Scientist: The target is a SufE family protein from Eggerthellaceae: MGNVKAPDEIQQEFIDGFVAAGDTFEQFDYLLQLSAQLEELPEERKVKEVLVEGCQSQVWLYPSWEGASSGEGFALEGDSDTLMVRGVIYLFQQMFSGQDARAIIECPVRFVEETELVYIFDAKRQAGVSAIASTIKDFARKALSNKEEPHHG

The starting binder is a nanobody, numbered sequentially along its chain: QVQLQESGGGLVQAGGSLRLSCAASGSDLSDFYFGWYRQAPGKEREQVAGINSDGTTYYADSVKGRFTISRDNDTVYLQMNSLKPEDTAVYYCAAMYVDRLPDEKKFKYWGQGTQVTVSS

Computed backbone of the complex, before any changes:
Amino acid sequence: MGNVKAPDEIQQEFIDGFVAAGDTFEQFDYLLQLSAQLEELPEERKVKEVLVEGCQSQVWLYPSWEGASSGEGFALEGDSDTLMVRGVIYLFQQMFSGQDARAIIECPVRFVEETELVYIFDAKRQAGVSAIASTIKDFARKALSNKEEPHHG
Amino acid sequence: QVQLQESGGGLVQAGGSLRLSCAASGSDLSDFYFGWYRQAPGKEREQVAGINSDGTTYYADSVKGRFTISRDNDTVYLQMNSLKPEDTAVYYCAAMYVDRLPDEKKFKYWGQGTQVTVSS
């Protein structure tokens, strides 16, 4: 079977999509199109226990592993009360879908600074993107800690 | 609803300066991204500058070092120095609502434009 693209390759495809969309206004429109593709969470799942700390918007994230072992077959559900952040969640969902924990941990997050989003997102919004990324990467790091091997001896 | 009105255009000699203003009115403008666009006859409209709510600025390469965007509450400015004949265009103020829910029907707004003509 074919191999899954690396998260950074998928990220580059999105970056290329932003750049191809045009100027700052058109790149924001592209983000809103991505935002529309994120499945909404039911209201009963928008609980405080899964709110991401450090975000100006309300951000709910539900990362999980769909593979045979923890740390394989990543899946992400999430939502936000703003369209811009829904688009960010969708980007992370698509970048990391089906990936293993190490691939997620090692992927640089660069789609803000390499597109016109860097001019649209103020400092608080950029910090929010970092907080979302950290939440996902911490989830992946936990899976690797649980898989630590004993001695080979 | 947001309304945008440009002023400050005119005729100027190459090497001269102009300051464009964009008066913006509407509800809460604090979350808006503002931009200046220009369109010369027979050419596509291009963004020359932008400013977000925290003051972060964008400039097209063709105007870097010569143009400065700024904002003061409800007014957005474009200071244009060292003007060239190639800067001749209609200049448009634009605003984009960045940070709200999608139930608002309109989130991008354009002014009517102001003519800038740079003679050689």

Where do they meet?

Colleague: On target helices carrying Thr24, Phe25, Phe28, Leu32, Leu83, Tyr119, Ile120 and Arg125, and at loop residues such as Asp23 and Asp122. All three nanobody CDRs and some framework take part. Every structure and outcome here is computed, not measured.

Scientist: Each trial mutates the incumbent, the best binder so far. What does Y97N in CDR3 do?

Colleague: It is expected to enhance affinity, and joins the incumbent. Tyrosine and asparagine both just graze the target's Phe28, so the contacts don't explain the gain.

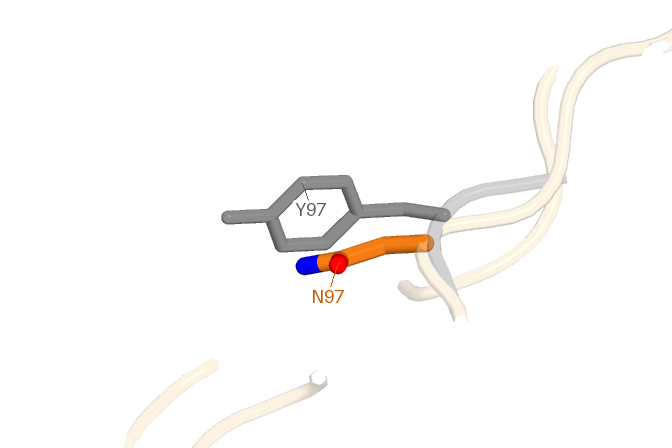
Y97N, with no target residue near enough to draw; close-ups show old side chains in gray, new ones in orange and target residues in blue. The close-ups each come from a single predicted structure, whose polar contacts are dashed; the text counts only contacts that most of the models share.

Scientist: And D54T in CDR2 with A94E in CDR3?

Colleague: The prediction is level, so neither stays. Threonine removes a like charge beside the target's Asp122 but loses a hydrogen bond to the backbone of its Ala123, perhaps an even trade. Glutamate touches the target's Phe25, as alanine does.

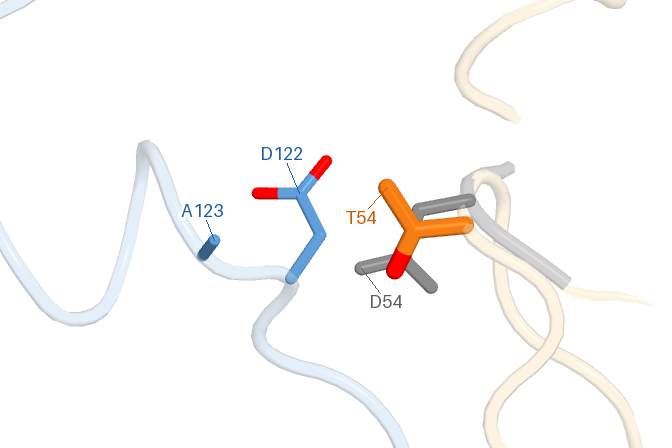
D54T beside target Asp122 and Ala123.

Scientist: What about V98Y in CDR3?

Colleague: That comes out behind in the prediction. Valine rests against the target's Phe28, Ile120 and Arg125; tyrosine keeps these and also reaches Met84. Despite the added contact, the ring may be too bulky here.

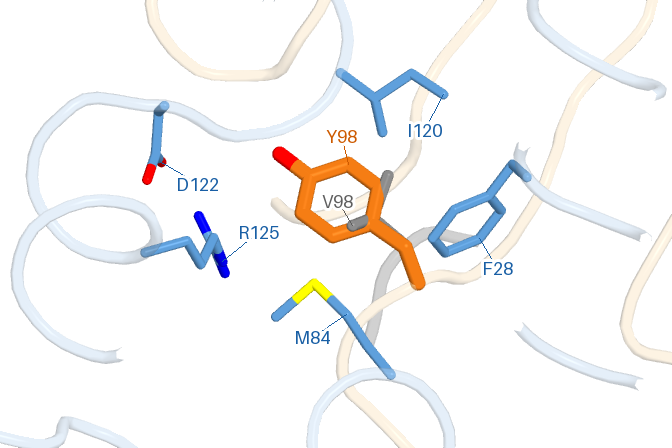
V98Y among target Phe28, Met84, Ile120, Asp122 and Arg125.

Scientist: How does N97P fare, in the same loop?

Colleague: It is a large predicted loss. The position still only brushes the target's Phe28. In CDR2, Asn52 gains a hydrogen bond, but Ser53 and Asp54 lose theirs to the target's Asp122 and Ala123. Proline's constrained backbone may reshape CDR3 and shift the binder.

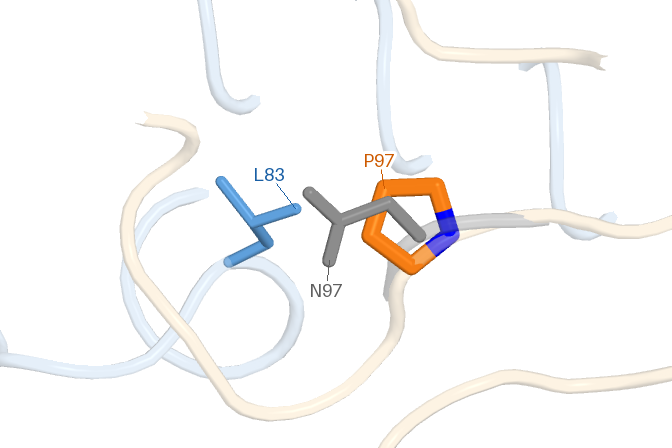
N97P near target Leu83, with the old binder overlaid on the new pose.

Scientist: And L101R, further along CDR3?

Colleague: It is expected to reduce affinity sharply. Neither side chain makes much contact around the target's Asp81 and Leu83. However, the binder's neighbouring Arg100 loses both its packing and its backbone hydrogen bond with Leu83, suggesting that the mutation unseats this stretch.

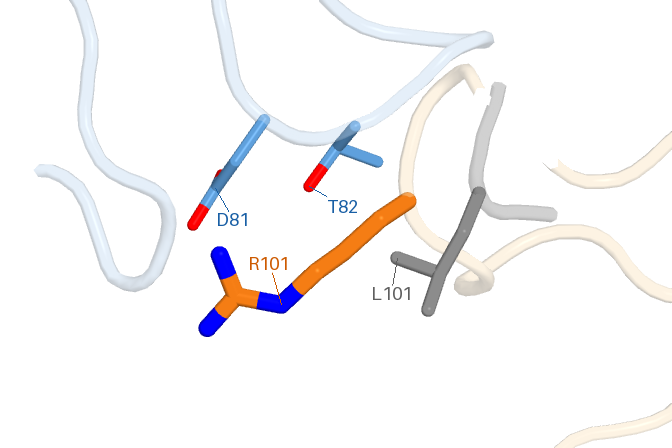
L101R near target Asp81 and Thr82.

Scientist: What happens with Y33L in CDR1 plus D54E in CDR2?

Colleague: Predicted affinity holds steady, and the incumbent stands. Tyrosine covers the target's Thr24, Phe25 and Ile120, while the smaller leucine reaches only Phe25. Glutamate keeps the bond to the target's Ala123 backbone and adds packing there. The effects might offset each other.

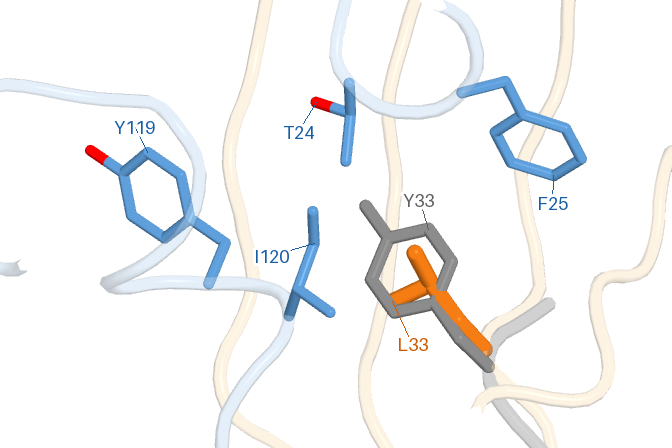
Y33L facing target Thr24, Phe25, Tyr119 and Ile120.

Scientist: And Y33F at that CDR1 position?

Colleague: There is no real predicted change, so tyrosine stays. Phenylalanine still lies against the target's Thr24 and Phe25, and meets Tyr119 in place of Ile120. The hydroxyl seems dispensable.

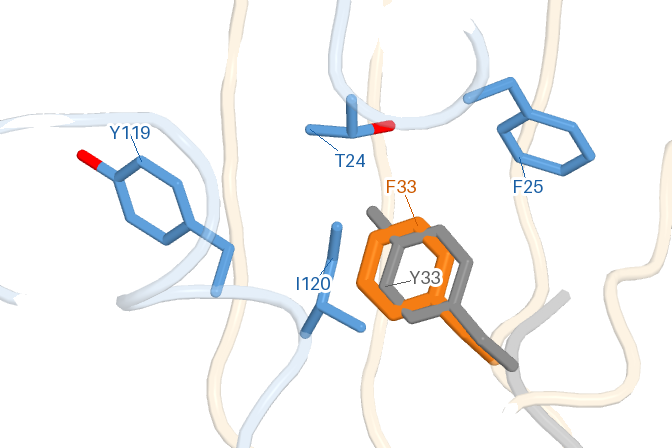
Y33F with target Thr24, Phe25, Tyr119 and Ile120.

Scientist: What of D31N in CDR1 with P102G in CDR3?

Colleague: They tie with the incumbent in the prediction and are dropped. Position 31 remains at the fringe of the target's Arg125. Glycine gives up proline's contact with the target's Leu83 but makes a backbone hydrogen bond to its Asp81, which may compensate.

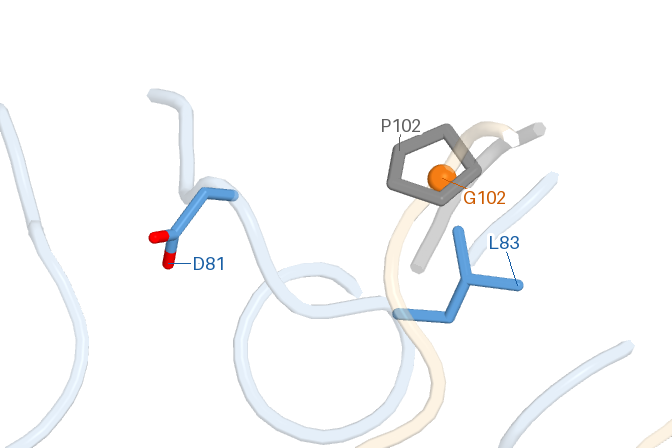
P102G beside target Asp81 and Leu83.

Scientist: How about Y58W in CDR2?

Colleague: It comes out ahead in the prediction and is carried forward. Tryptophan keeps tyrosine's contact with the target's Tyr119 and adds a hydrogen bond to its Glu116. A broader ring with an NH donor plausibly suits this aromatic and acidic edge.

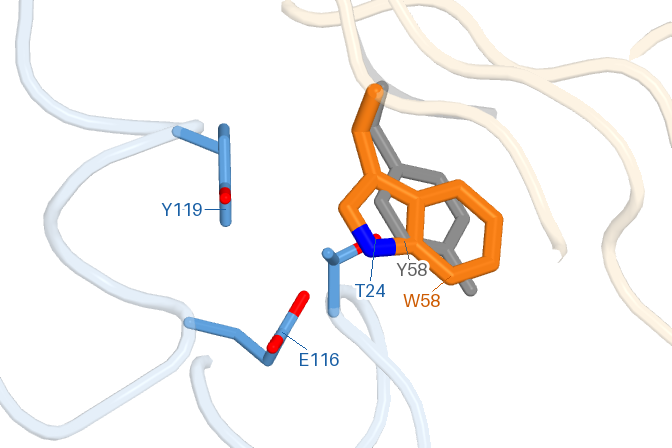
Y58W with target Thr24, Glu116 and Tyr119.

Scientist: What does Y33F do on this background?

Colleague: The prediction is essentially unchanged, and the incumbent remains. Tyrosine here donates or accepts a hydrogen bond at the target's Thr24. Phenylalanine cannot, but it retains the packing and adds the target's Tyr119.

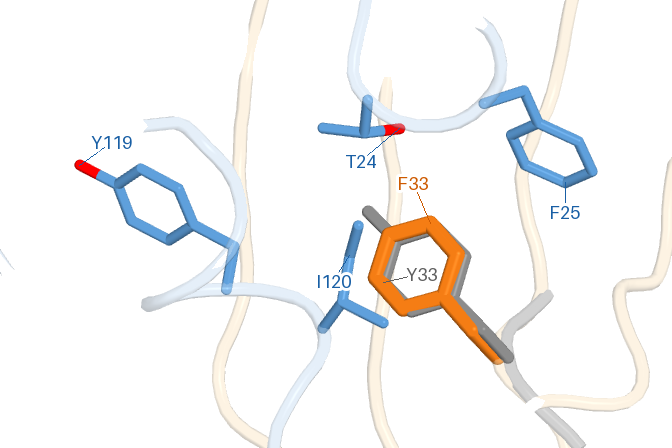
Y33F against target Thr24, Phe25, Tyr119 and Ile120.

Scientist: And D54Y in CDR2?

Colleague: That is a predicted loss. Tyrosine lies against the target's Asp122 and Ala123, removing the charge repulsion but also the hydrogen bond to Ala123. Threonine loses that bond too in a level pair, so the ring's bulk may be the problem.

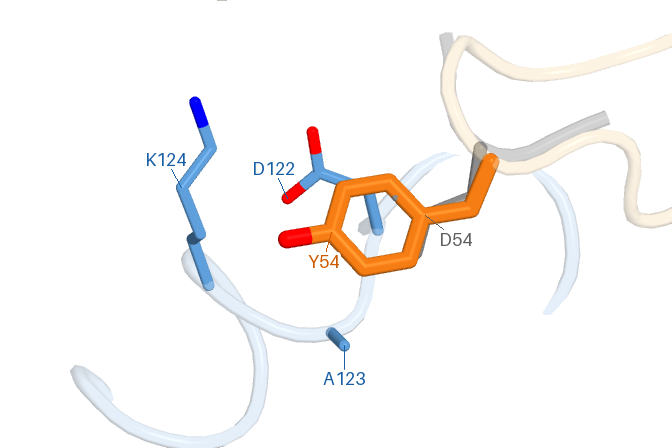
D54Y beside target Asp122, Ala123 and Lys124.

Scientist: What about Y33R in CDR1 with P102L in CDR3?

Colleague: The pair falls far behind in the prediction. Arginine bonds to the target's Ile120 backbone, but abandons the ring's packing on Thr24, Phe25 and Ile120 and brings positive charge near Arg125. Leucine keeps proline's contact with the target's Leu83 and adds Asp81 and Arg86. Arginine looks the likelier cause, though neither is isolated.

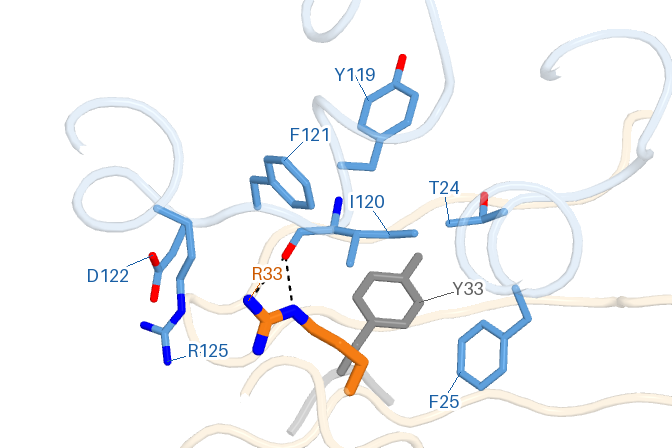
Y33R with target Thr24, Phe25, Tyr119, Ile120 and Arg125 among the surrounding residues.

Scientist: And Y33F with P102V, at the same positions?

Colleague: Expected affinity is about the same, so neither is kept. Phenylalanine preserves the ring contacts. Valine touches the target's Asp81, Thr82 and Leu83 and forms a backbone bond with Asp81, without evident benefit over proline.

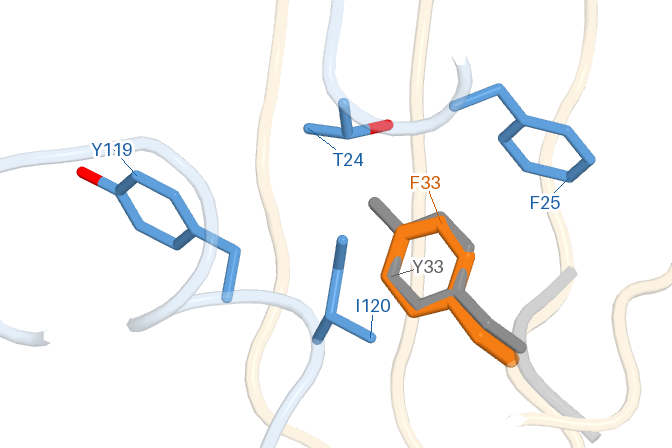
Y33F near target Thr24, Phe25, Tyr119 and Ile120.

Scientist: How does Y33F fare with D99M in CDR3?

Colleague: It is a predicted draw, leaving the incumbent in place. Phenylalanine behaves as before. Methionine swaps aspartate's salt bridge with the target's Arg125 for packing against that residue and Thr82. The binder's Asp31 now pairs with Arg125, possibly covering the loss.

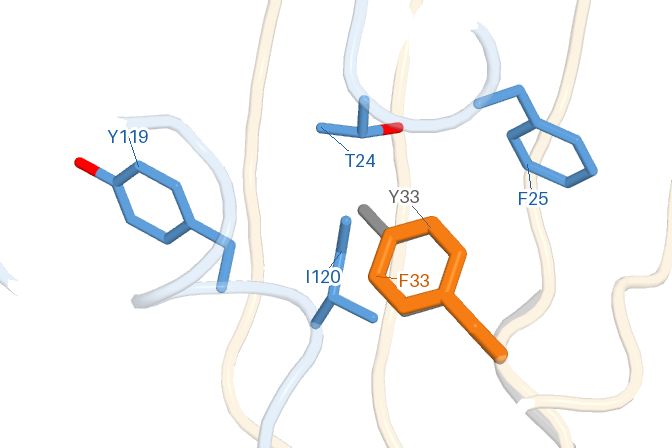
Y33F alongside target Thr24, Phe25, Tyr119 and Ile120.

Scientist: And D99M with R100I, both in CDR3?

Colleague: That is a predicted gain, and both enter the incumbent. Methionine makes the same exchange, with the binder's Asp31 again taking the salt bridge. Isoleucine keeps arginine's packing and backbone bond with the target's Leu83 and also reaches its Leu32. A nonpolar side chain plausibly suits those leucines. Since D99M is level alongside Y33F, R100I may be the main contributor, but it is never tried alone.

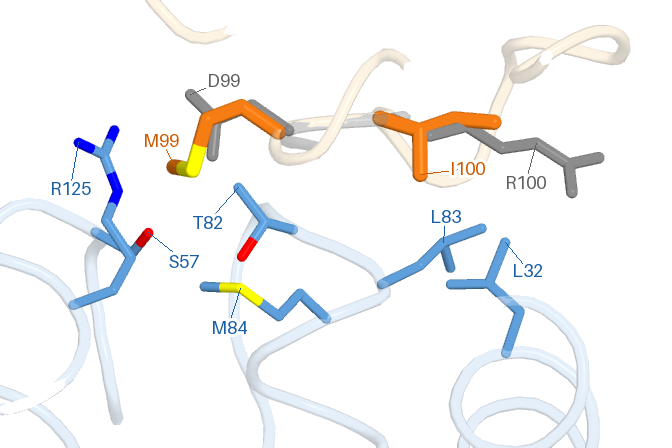
R100I and D99M with target Leu32, Ser57, Thr82, Leu83, Met84 and Arg125.

Scientist: What does F107S do, late in CDR3?

Colleague: The prediction hardly moves, and phenylalanine stays. Serine largely gives up the ring's contacts with the target's Phe28, Asp29 and Leu32. The binder's Lys108 forms a salt bridge with Asp29, which may make up for that.

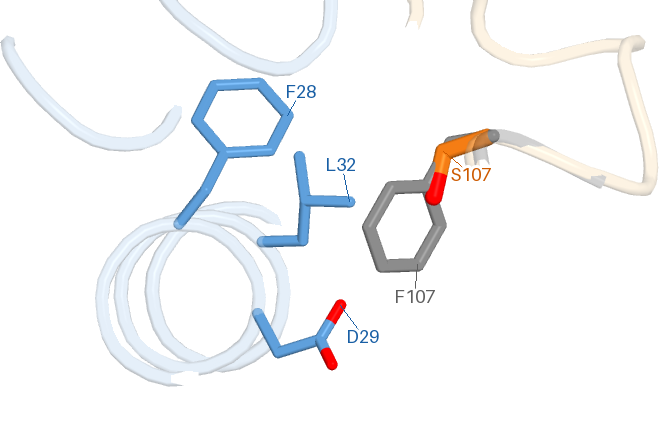
F107S facing target Phe28, Asp29 and Leu32.

Scientist: And T56V in CDR2?

Colleague: No predicted difference emerges, so threonine remains. The two similarly shaped side chains only skim the target's Tyr119, probably too lightly for polarity to matter.

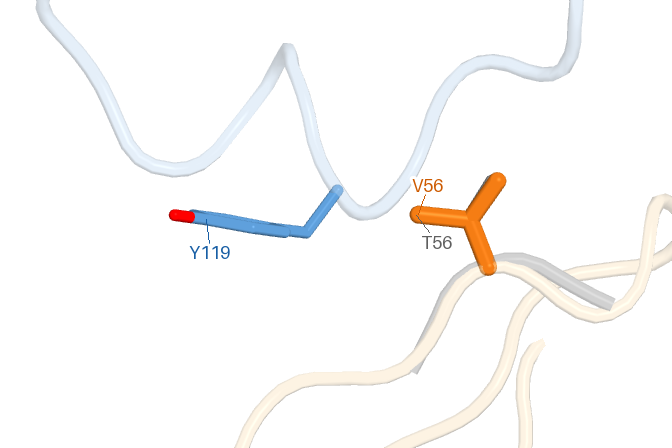
T56V near target Tyr119.

Scientist: Which design is best overall?

Colleague: The one carrying Y97N, Y58W, D99M and R100I, which comes out far ahead of the start in the prediction, with a confidently modelled interface: QVQLQESGGGLVQAGGSLRLSCAASGSDLSDFYFGWYRQAPGKEREQVAGINSDGTTWYADSVKGRFTISRDNDTVYLQMNSLKPEDTAVYYCAAMNVMILPDEKKFKYWGQGTQVTVSS

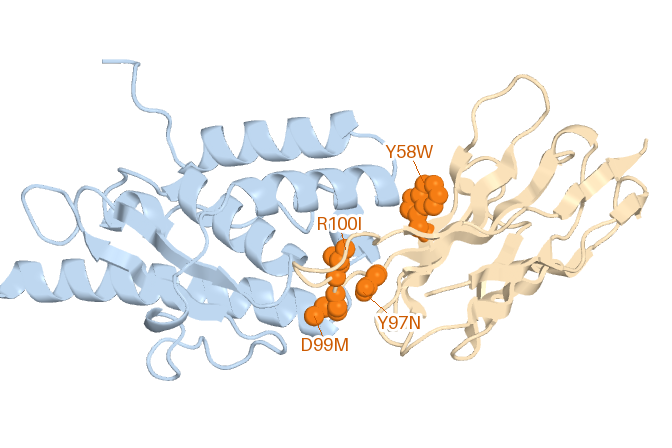
The final complex, with the target in pale blue, the binder in pale orange and side chains that differ from the start as orange spheres.

Scientist: So what does this target want from a binder?

Colleague: The predictions favor nonpolar cover over the target's Phe25, Phe28 and Ile120, supplied by binder Tyr33, Met96 and a compact Val98. Phenylalanine serves equally at 33. They favor tryptophan at 58 against the target's Tyr119, although its bond to Glu116 is absent from the final model. They also favor the Met99 and Ile100 pair, spanning the target's Thr82, Arg125, Leu32 and Leu83 with the backbone bond to Leu83 intact.

Polar contacts line the rim: binder Tyr37 and Gln47 bond to target Asp23 and Thr24, binder residues 52 to 54 bond to target Tyr119, Asp122 and Ala123, and binder Asp31 pairs with target Arg125. These are mostly untested individually. Binder positions 56 and 107 tolerate the changes tried, and 97 does better with asparagine than tyrosine.

The predictions argue against tyrosine at binder positions 54 and 98, proline at 97, arginine at 101 and, less certainly, arginine at 33.